# Editing a minibinder against an Aminiphilus Hpt domain

The target was an Hpt domain-containing protein from Aminiphilus.

Target sequence: MDDGHGENGPAAAVDVEELLSLCDDDGEMLDELLRAFAEDEPRLYGALERAFHAEDFESLAKNAHALKGVLAALAAIPGRDLALALERAGRNANLEEVRRIVPLLREELDRVSRALHVLEGALPHDTSA

Starting binder sequence: SADDQVDESYVKLGPIHSKILELEARLRVSGGGEAERLRREIAEQKEAFRAQLDATKALRRAR

The predicted pose of the binder on its target:
């Protein structure tokens, strides 16, 4: 495996090929998925972070579960896996694991946001279709 | 709450997309009639995804 090719391999924030395949003939679908992430990720992560500070593991697992759904829909697999791990840690009331994963999830959500901005800037079509 | 309805709707999108990913993986190693069947099933799942995304959009707009 070449060093220069790894950035879009299994560790890419968003599987762009798969996301585009999902939306292959419908710019409105892609635009809606981008809007959903931009609009609701801050709310979901904010609620998750508040639950974390309150040690409210039920609420934390609920919000991680919802984030997992959003990330899976975007083919954002590394983030989906972190959200799943956090959901499980919350269901197990494992504070040590929750403390470890929350900052990792924040970093990954930022990686997803950047990947989506790059994707949006590379599209040759308008978003009003 | 309105947010709970949106969140429940997001939760439904992920499994549909995961099913599409599974079917596409199978399609890559299939030919003939099996490939045609898989293409049809993928199209059905993409329609289901679009319908669910439209429902989510409506819930978001109603907030």
């Amino acid at each position: 495996m070449d060093d220069g090719h790894g950035e879009n391999g299994p560790a890419a924030a968003v599987d762009v090929e798969e996301l585009l395949s999902l939306c292959d003939d419908d710019g409105e679908m892609l635009d809606e998925l981008l809007r959903a992430f931009a609009e609701d990720e801050p709310r979901l992560y904010g609620a998750l972070e508040r639950a974390f500070h309150a040690e409210d593991f039920e609420s934390l697992a609920k919000n991680a579960h919802a984030l997992k759904g959003v990330l899976a829909a975007l083919a954002a697999i590394p983030g989906r896996d972190l959200a799943l791990a956090l959901e499980r840690a919350g269901r197990n009331a494992n504070l040590e694991e929750v403390r470890r994963i929350v900052p990792l999830l924040r970093e990954e959500l930022d990686r997803v946001s950047r990947a989506l901005h790059v994707l949006e800037g590379a599209l040759p079509h308008d978003t009003s279709a | 709450s309105a947010d709970d309805q949106v969140d429940e709707s997001y939760v439904k999108l992920g499994p549909i997309h995961s099913k599409i990913l599974e079917l596409e993986a199978r399609l890559r190693v299939s030919g003939g009639g099996e490939a045609e069947r898989l293409r049809r099933e993928i199209a059905e799942q993409k329609e289901a995804f679009r319908a669910q995304l439209d429902a989510t959009k409506a819930l978001r707009r109603a907030r």

All structures and binding changes described here were computed by a model, not measured.

## Step 1: D7->Y

By the model's reckoning, the D7->Y variant was a far stronger binder than the starting design. On the binder's first helix, D7 had formed a salt bridge with target R43 and rested against A66. The tyrosine kept both partners, now hydrogen bonding to R43, and also reached target D40, L44 and V70. Its ring probably paid off by covering nonpolar surface that a short carboxylate could not. Binder E8 also gained a hydrogen bond to target H65. This variant became the baseline.

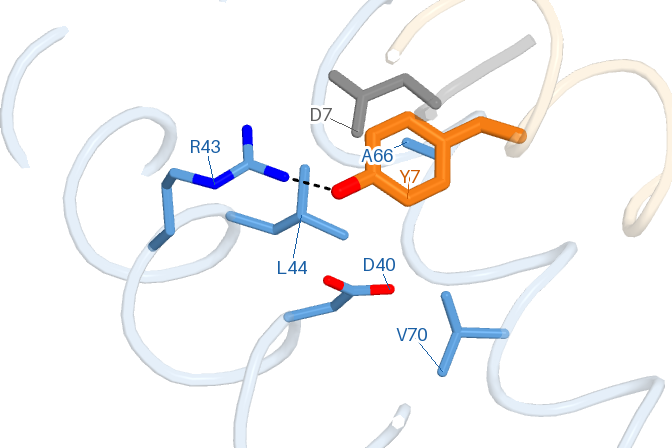
D7->Y, with the old side chain in gray, the new one in orange, and target D40, R43, L44, A66 and V70 in blue. Each close-up shows one of several predicted models, with close polar atoms joined by dashes; the description keeps to bonds found in a majority of the models.

## Step 2: G14->S

Introduced into this binder, G14->S was a large setback for predicted binding. Like the glycine, the serine only grazed target A72 and R80, while binder Y7 lost target V70 and binder V11 lost target K68. A hydroxyl without a good partner may have been costly to shield from water here. The baseline stood.

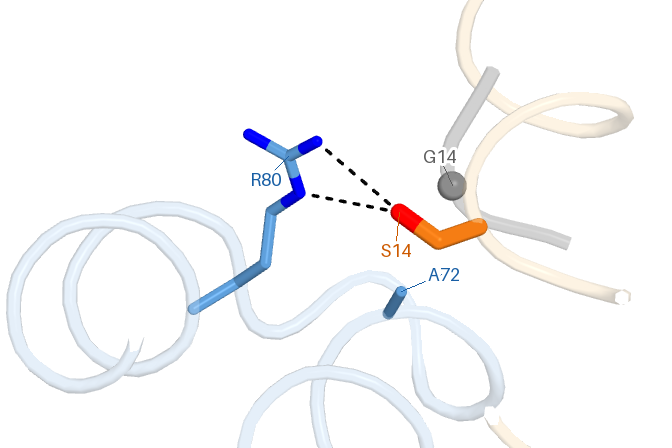
G14->S beside target A72 and R80.

## Step 3: K57->D

In silico, the K57->D variant's affinity fell far below the baseline's. K57, on the binder's second helix, had lain against target E32, so the aspartate put one negative charge beside another. Repulsion is the likely explanation, although the binder's first helix also lost its hydrogen bonds to target R43 and H65. The edit was dropped.

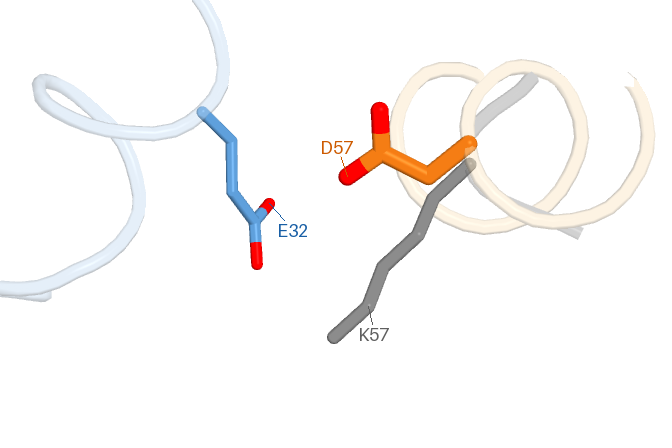
K57->D near target E32, with the old binder laid onto the new pose.

## Step 4: V11->M

The model rated the V11->M variant a much weaker binder than the baseline. On the first helix, V11 had sat against target H65, K68 and G69. Methionine lost K68, and binder E8 gave up its hydrogen bond to target H65. A compact, branched side chain seemed to fit this close approach of helices better than a long, flexible one. Valine stayed.

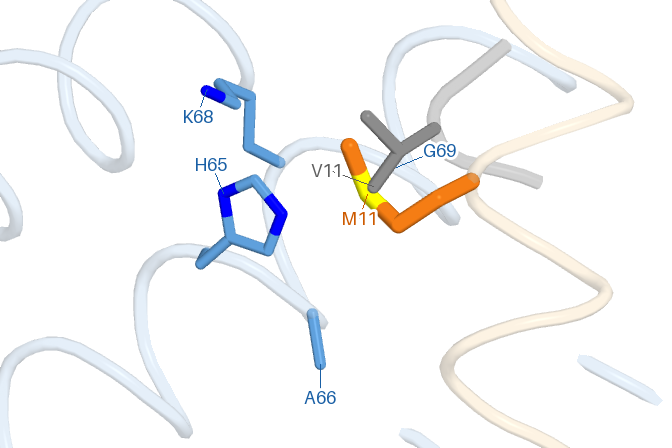
V11->M facing target H65, A66, K68 and G69.

## Step 5: R50->H

R50->H set predicted binding back severely. From the second helix, the arginine had reached both target M29 and the loop residue D24, whereas histidine touched only M29. The longer, positively charged side chain plausibly suited this acidic loop better. A new salt bridge from binder K46 to target D24 did not rescue the variant, and it was discarded.

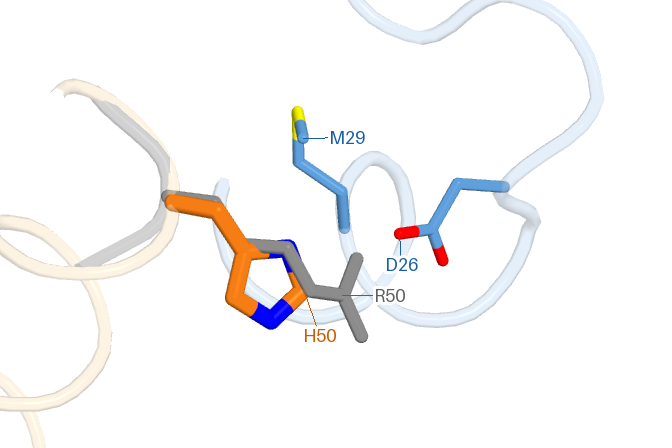
R50->H near target D26 and M29, with the old binder superposed on the new pose.

## Step 6: Y7->M, F49->W and R63->Y

With Y7->M, F49->W and R63->Y together, computed affinity declined steeply from the baseline. M7 kept target D40 and A66 but lost L44, V70 and the hydrogen bond to R43. On the second helix, W49 added target C23, L33 and A73 to the existing L22 contact. At the binder's tail, Y63 removed a positive charge near target R43 but found no lasting partner. Losing the ring at position 7 may have outweighed the rest, though the effects could not be separated. None was kept.

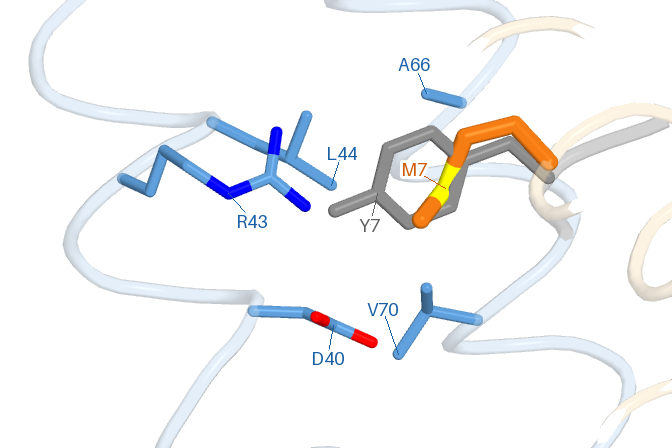
Y7->M among target D40, R43, L44, A66 and V70.

## Step 7: D3->M, G14->A and R60->W

As the model saw it, the variant carrying D3->M, G14->A and R60->W bound far more weakly than the baseline. M3 gave up the salt bridge to target R43, and A14 still only brushed target A72 and R80. Late in the second helix, W60 lay against target A36 and E39 without the arginine's salt bridges to E39 and D40. Lost charge pairing is a reasonable reading, but no single edit could be blamed. The baseline was unchanged.

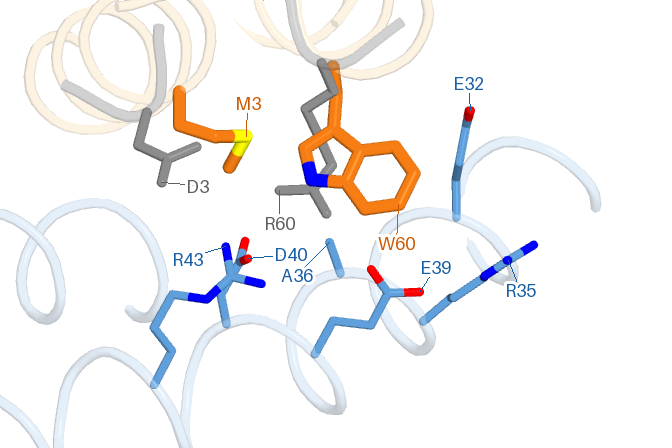
R60->W and D3->M with target E32, R35, A36, E39, D40 and R43.

## Step 8: H17->K

In this binder, H17->K was a setback for modelled binding. On the first helix, H17 had hydrogen bonded to target E18 and touched L22, A75 and I77. Lysine made a salt bridge with E18 and exchanged I77 for A73, but the binder shifted, and its Y7 lost target R43 and V70. The new charge pair apparently did not repay that rearrangement, and the edit was left behind.

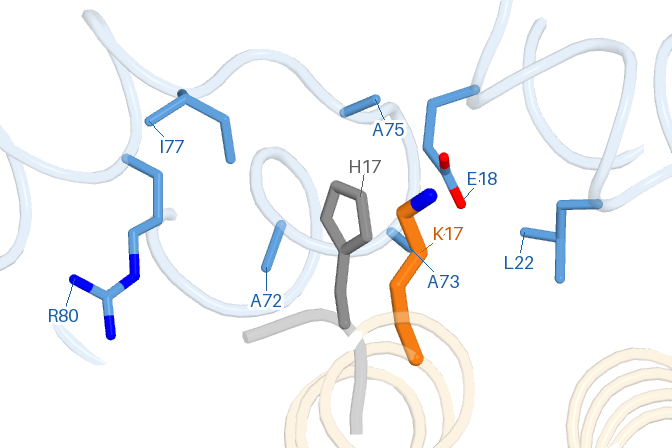
H17->K with target E18, L22, A73, A75 and I77.

## Step 9: L53->M

The L53->M variant's predicted affinity dropped sharply relative to the baseline. Midway along the second helix, leucine had spanned target M29 and L33; methionine held only L33. Binder Y7 and E8 also lost their hydrogen bonds to the target. Since both side chains are hydrophobic, leucine's branched shape was probably what mattered, and it remained in place.

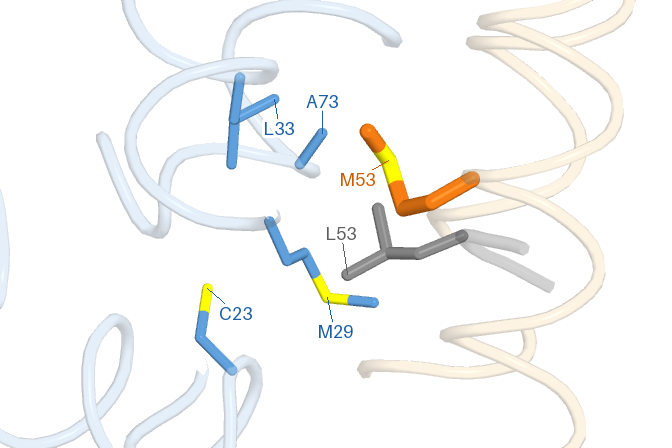
L53->M near target C23, M29, L33 and A73.

## Step 10: Y7->I, H17->W and L53->Y

By the model's estimate, Y7->I, H17->W and L53->Y together made a far weaker binder than the baseline. The original residues had engaged separate patches, around target V70, L22 and L33 respectively. The variant could not be placed reliably on the target, so there were no new contacts from which to explain the result. These edits were discarded.

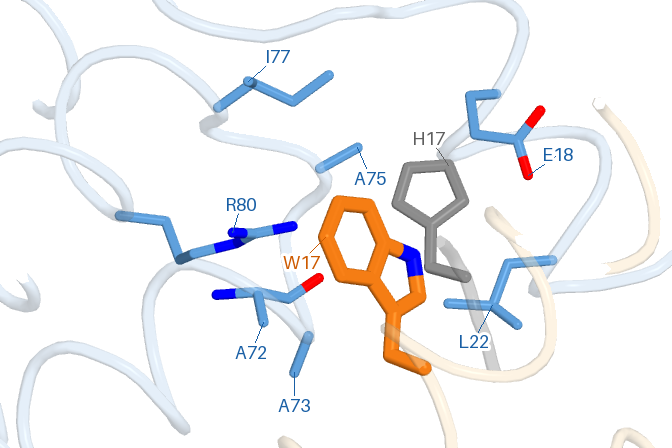
H17->W shown with target E18, L22, A75 and I77.

## Step 11: Y10->F

Y10->F was a change for the worse in predicted binding. On the first helix, Y10 had covered target G69, V70 and A73. Phenylalanine kept V70 but traded the others for A36. The tyrosine had shown no hydrogen bond to the target in the baseline, so its hydroxyl may have mattered through how the ring was seated. Tyrosine was retained.

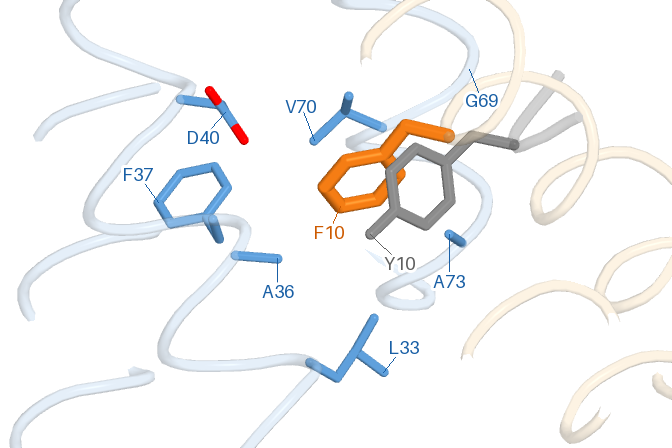
Y10->F among target A36, D40, G69, V70 and A73.

## Step 12: R61->E

In silico, the R61->E variant's affinity declined relative to the baseline. Near the end of the second helix, R61 had only skimmed target E32, and the glutamate made no consistent contact, so local contacts explained little. Extra negative charge near an acidic surface may have acted at a distance: binder Y10 gained a hydrogen bond to target D40, while binder Y7 and E8 lost theirs to target R43 and H65. The edit was not kept.

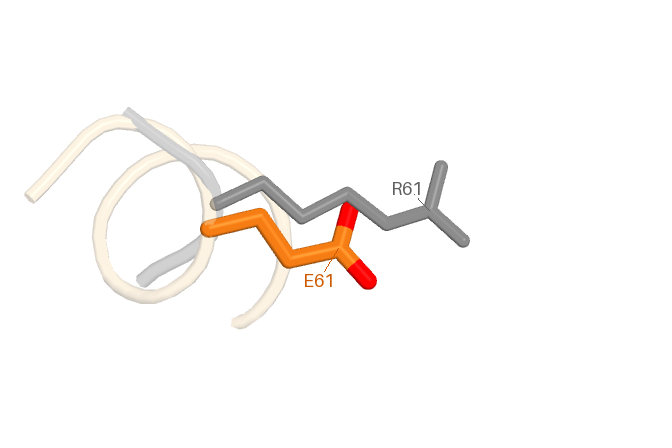
R61->E with the old binder overlaid on the new pose and no target residue close enough to draw.

## Step 13: F49->V, R50->T and K57->Y

The model judged the variant with F49->V, R50->T and K57->Y a much weaker binder than the baseline. V49 still met target L22 and Y57 still met target E32, while T50 kept target M29 but no longer reached D24. Shortening neighbouring side chains probably thinned the second helix's contact surface, although individual contributions were unresolved. The baseline held.

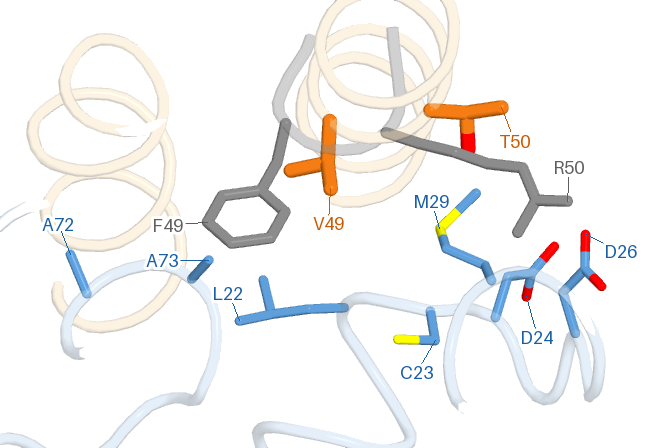
R50->T and F49->V near target L22, D24, M29 and A73.

## Step 14: G14->V

Introduced into this binder, G14->V was an improvement for predicted binding. Where glycine had hardly reached the target, valine settled against target K68 and R80, plausibly using the aliphatic stretches of those side chains. Unlike serine or alanine, it apparently had enough nonpolar bulk to bridge the gap. Binder L21 also gained target I77, and binder Y7 a hydrogen bond to target D40. This variant became the baseline.

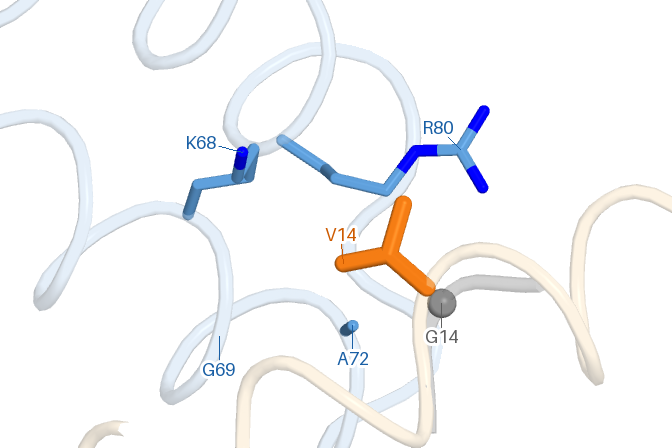
G14->V facing target K68, G69, A72 and R80.

## Step 15: E24->K, F49->M and K57->Q

Computed affinity for the variant with E24->K, F49->M and K57->Q fell far below the new baseline. Late in the first helix, K24 turned a like-charge encounter with target E18 into a salt bridge, but binder H17 lost its hold on target E18 and L22. M49 kept target L22, and Q57 kept target M29 while losing E32. The new ion pair evidently did not offset the other changes, and none of these edits went forward.

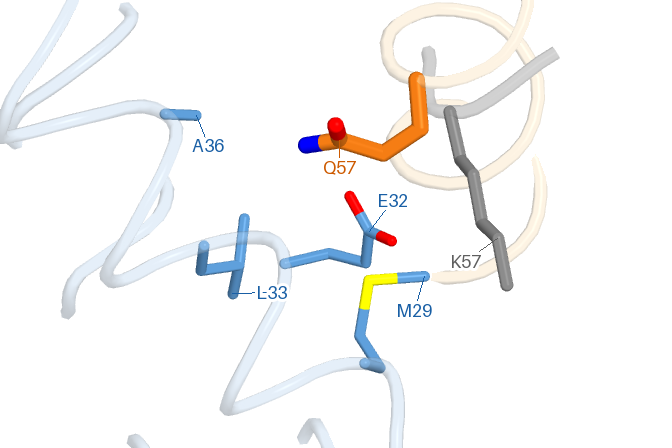
K57->Q beside target M29, E32, L33 and A36.

## Step 16: H17->L, D54->R and K57->L

By the model's reckoning, H17->L, D54->R and K57->L together gave a stronger binder than the baseline. L17 rested on target A72 in place of the histidine's E18, L22, A75 and I77. On the second helix, R54 lay against target M29, which the aspartate had scarcely reached, and L57 kept target E32 but released M29. Binder R50 now hydrogen bonded to the backbone of target S21 and L22 instead of C23. Removing an acid near this acidic region may have helped, but the gain belonged to the set, which became the baseline.

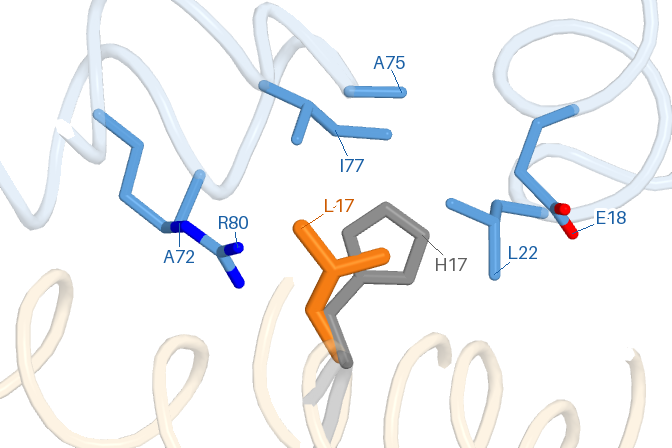
H17->L with target E18, L22, A72, A75, I77 and R80.

## Step 17: R60->Y

R60->Y was a roughly neutral change for predicted binding. Tyrosine preserved the contact with target A36 and replaced the salt bridges to target E39 and D40 with a hydrogen bond to E39. A ring with a polar tip seemed an adequate substitute for the charge. With no clear gain, the baseline kept arginine.

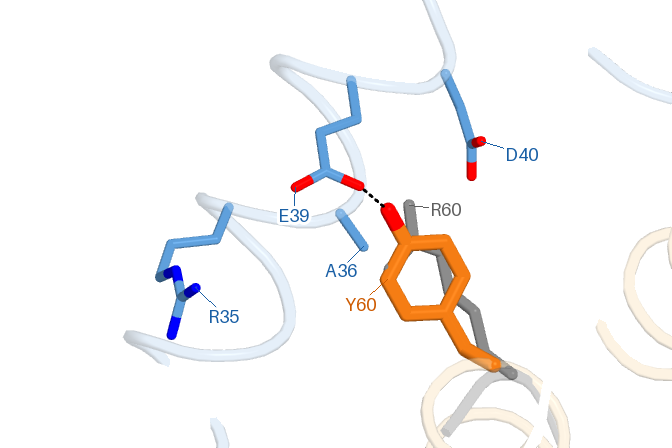
R60->Y beside target R35, A36, E39 and D40.

## The resulting design

The best design came from step 16 and carried D7->Y, G14->V, H17->L, D54->R and K57->L. It was predicted to bind far better than the start, with a confidently modelled interface.

Final binder sequence: SADDQVYESYVKLVPILSKILELEARLRVSGGGEAERLRREIAEQKEAFRAQLRATLALRRAR

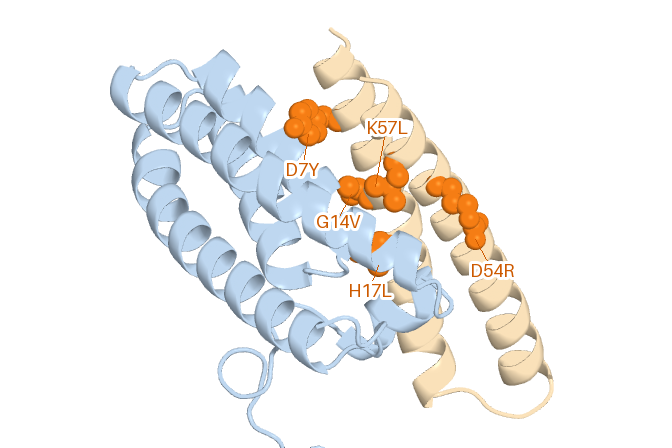
The final complex, with the target in pale blue, the binder in pale orange and the side chains that differ from the start as orange spheres.

## What this target wants from a binder

On the binder's first helix, the predictions favored close packing along the target helix running from H65 to A73. Tyrosine at position 7 gave the largest predicted gain, covering target L44, A66 and V70 while hydrogen bonding to a charged neighbour. Position 10 did better with tyrosine than phenylalanine, and positions 11 and 14 with compact, nonpolar valine.

On the second helix, the predictions favored leucine at 53 against target M29 and L33, and arginine at 50 reaching the loop around target D24. Binder F49 covered target L22, though it was never varied alone. Leucines at binder positions 17 and 57 and arginine at 54 were supported only as a group. At the edges, the best design paired binder D3 and D4 with target R43 and K62, and binder R60 and R61 with the acidic stretch of target E32, E39 and D40; tyrosine served about equally at 60.

The predictions disfavored acids at binder positions 57 and 61, methionine in place of the branched residues at 11 and 53, serine at 14, lysine at 17 and histidine at 50. A new salt bridge was no guarantee of progress, and many variants with weaker predicted binding had loosened binder Y7 and E8, even when the edit lay far away.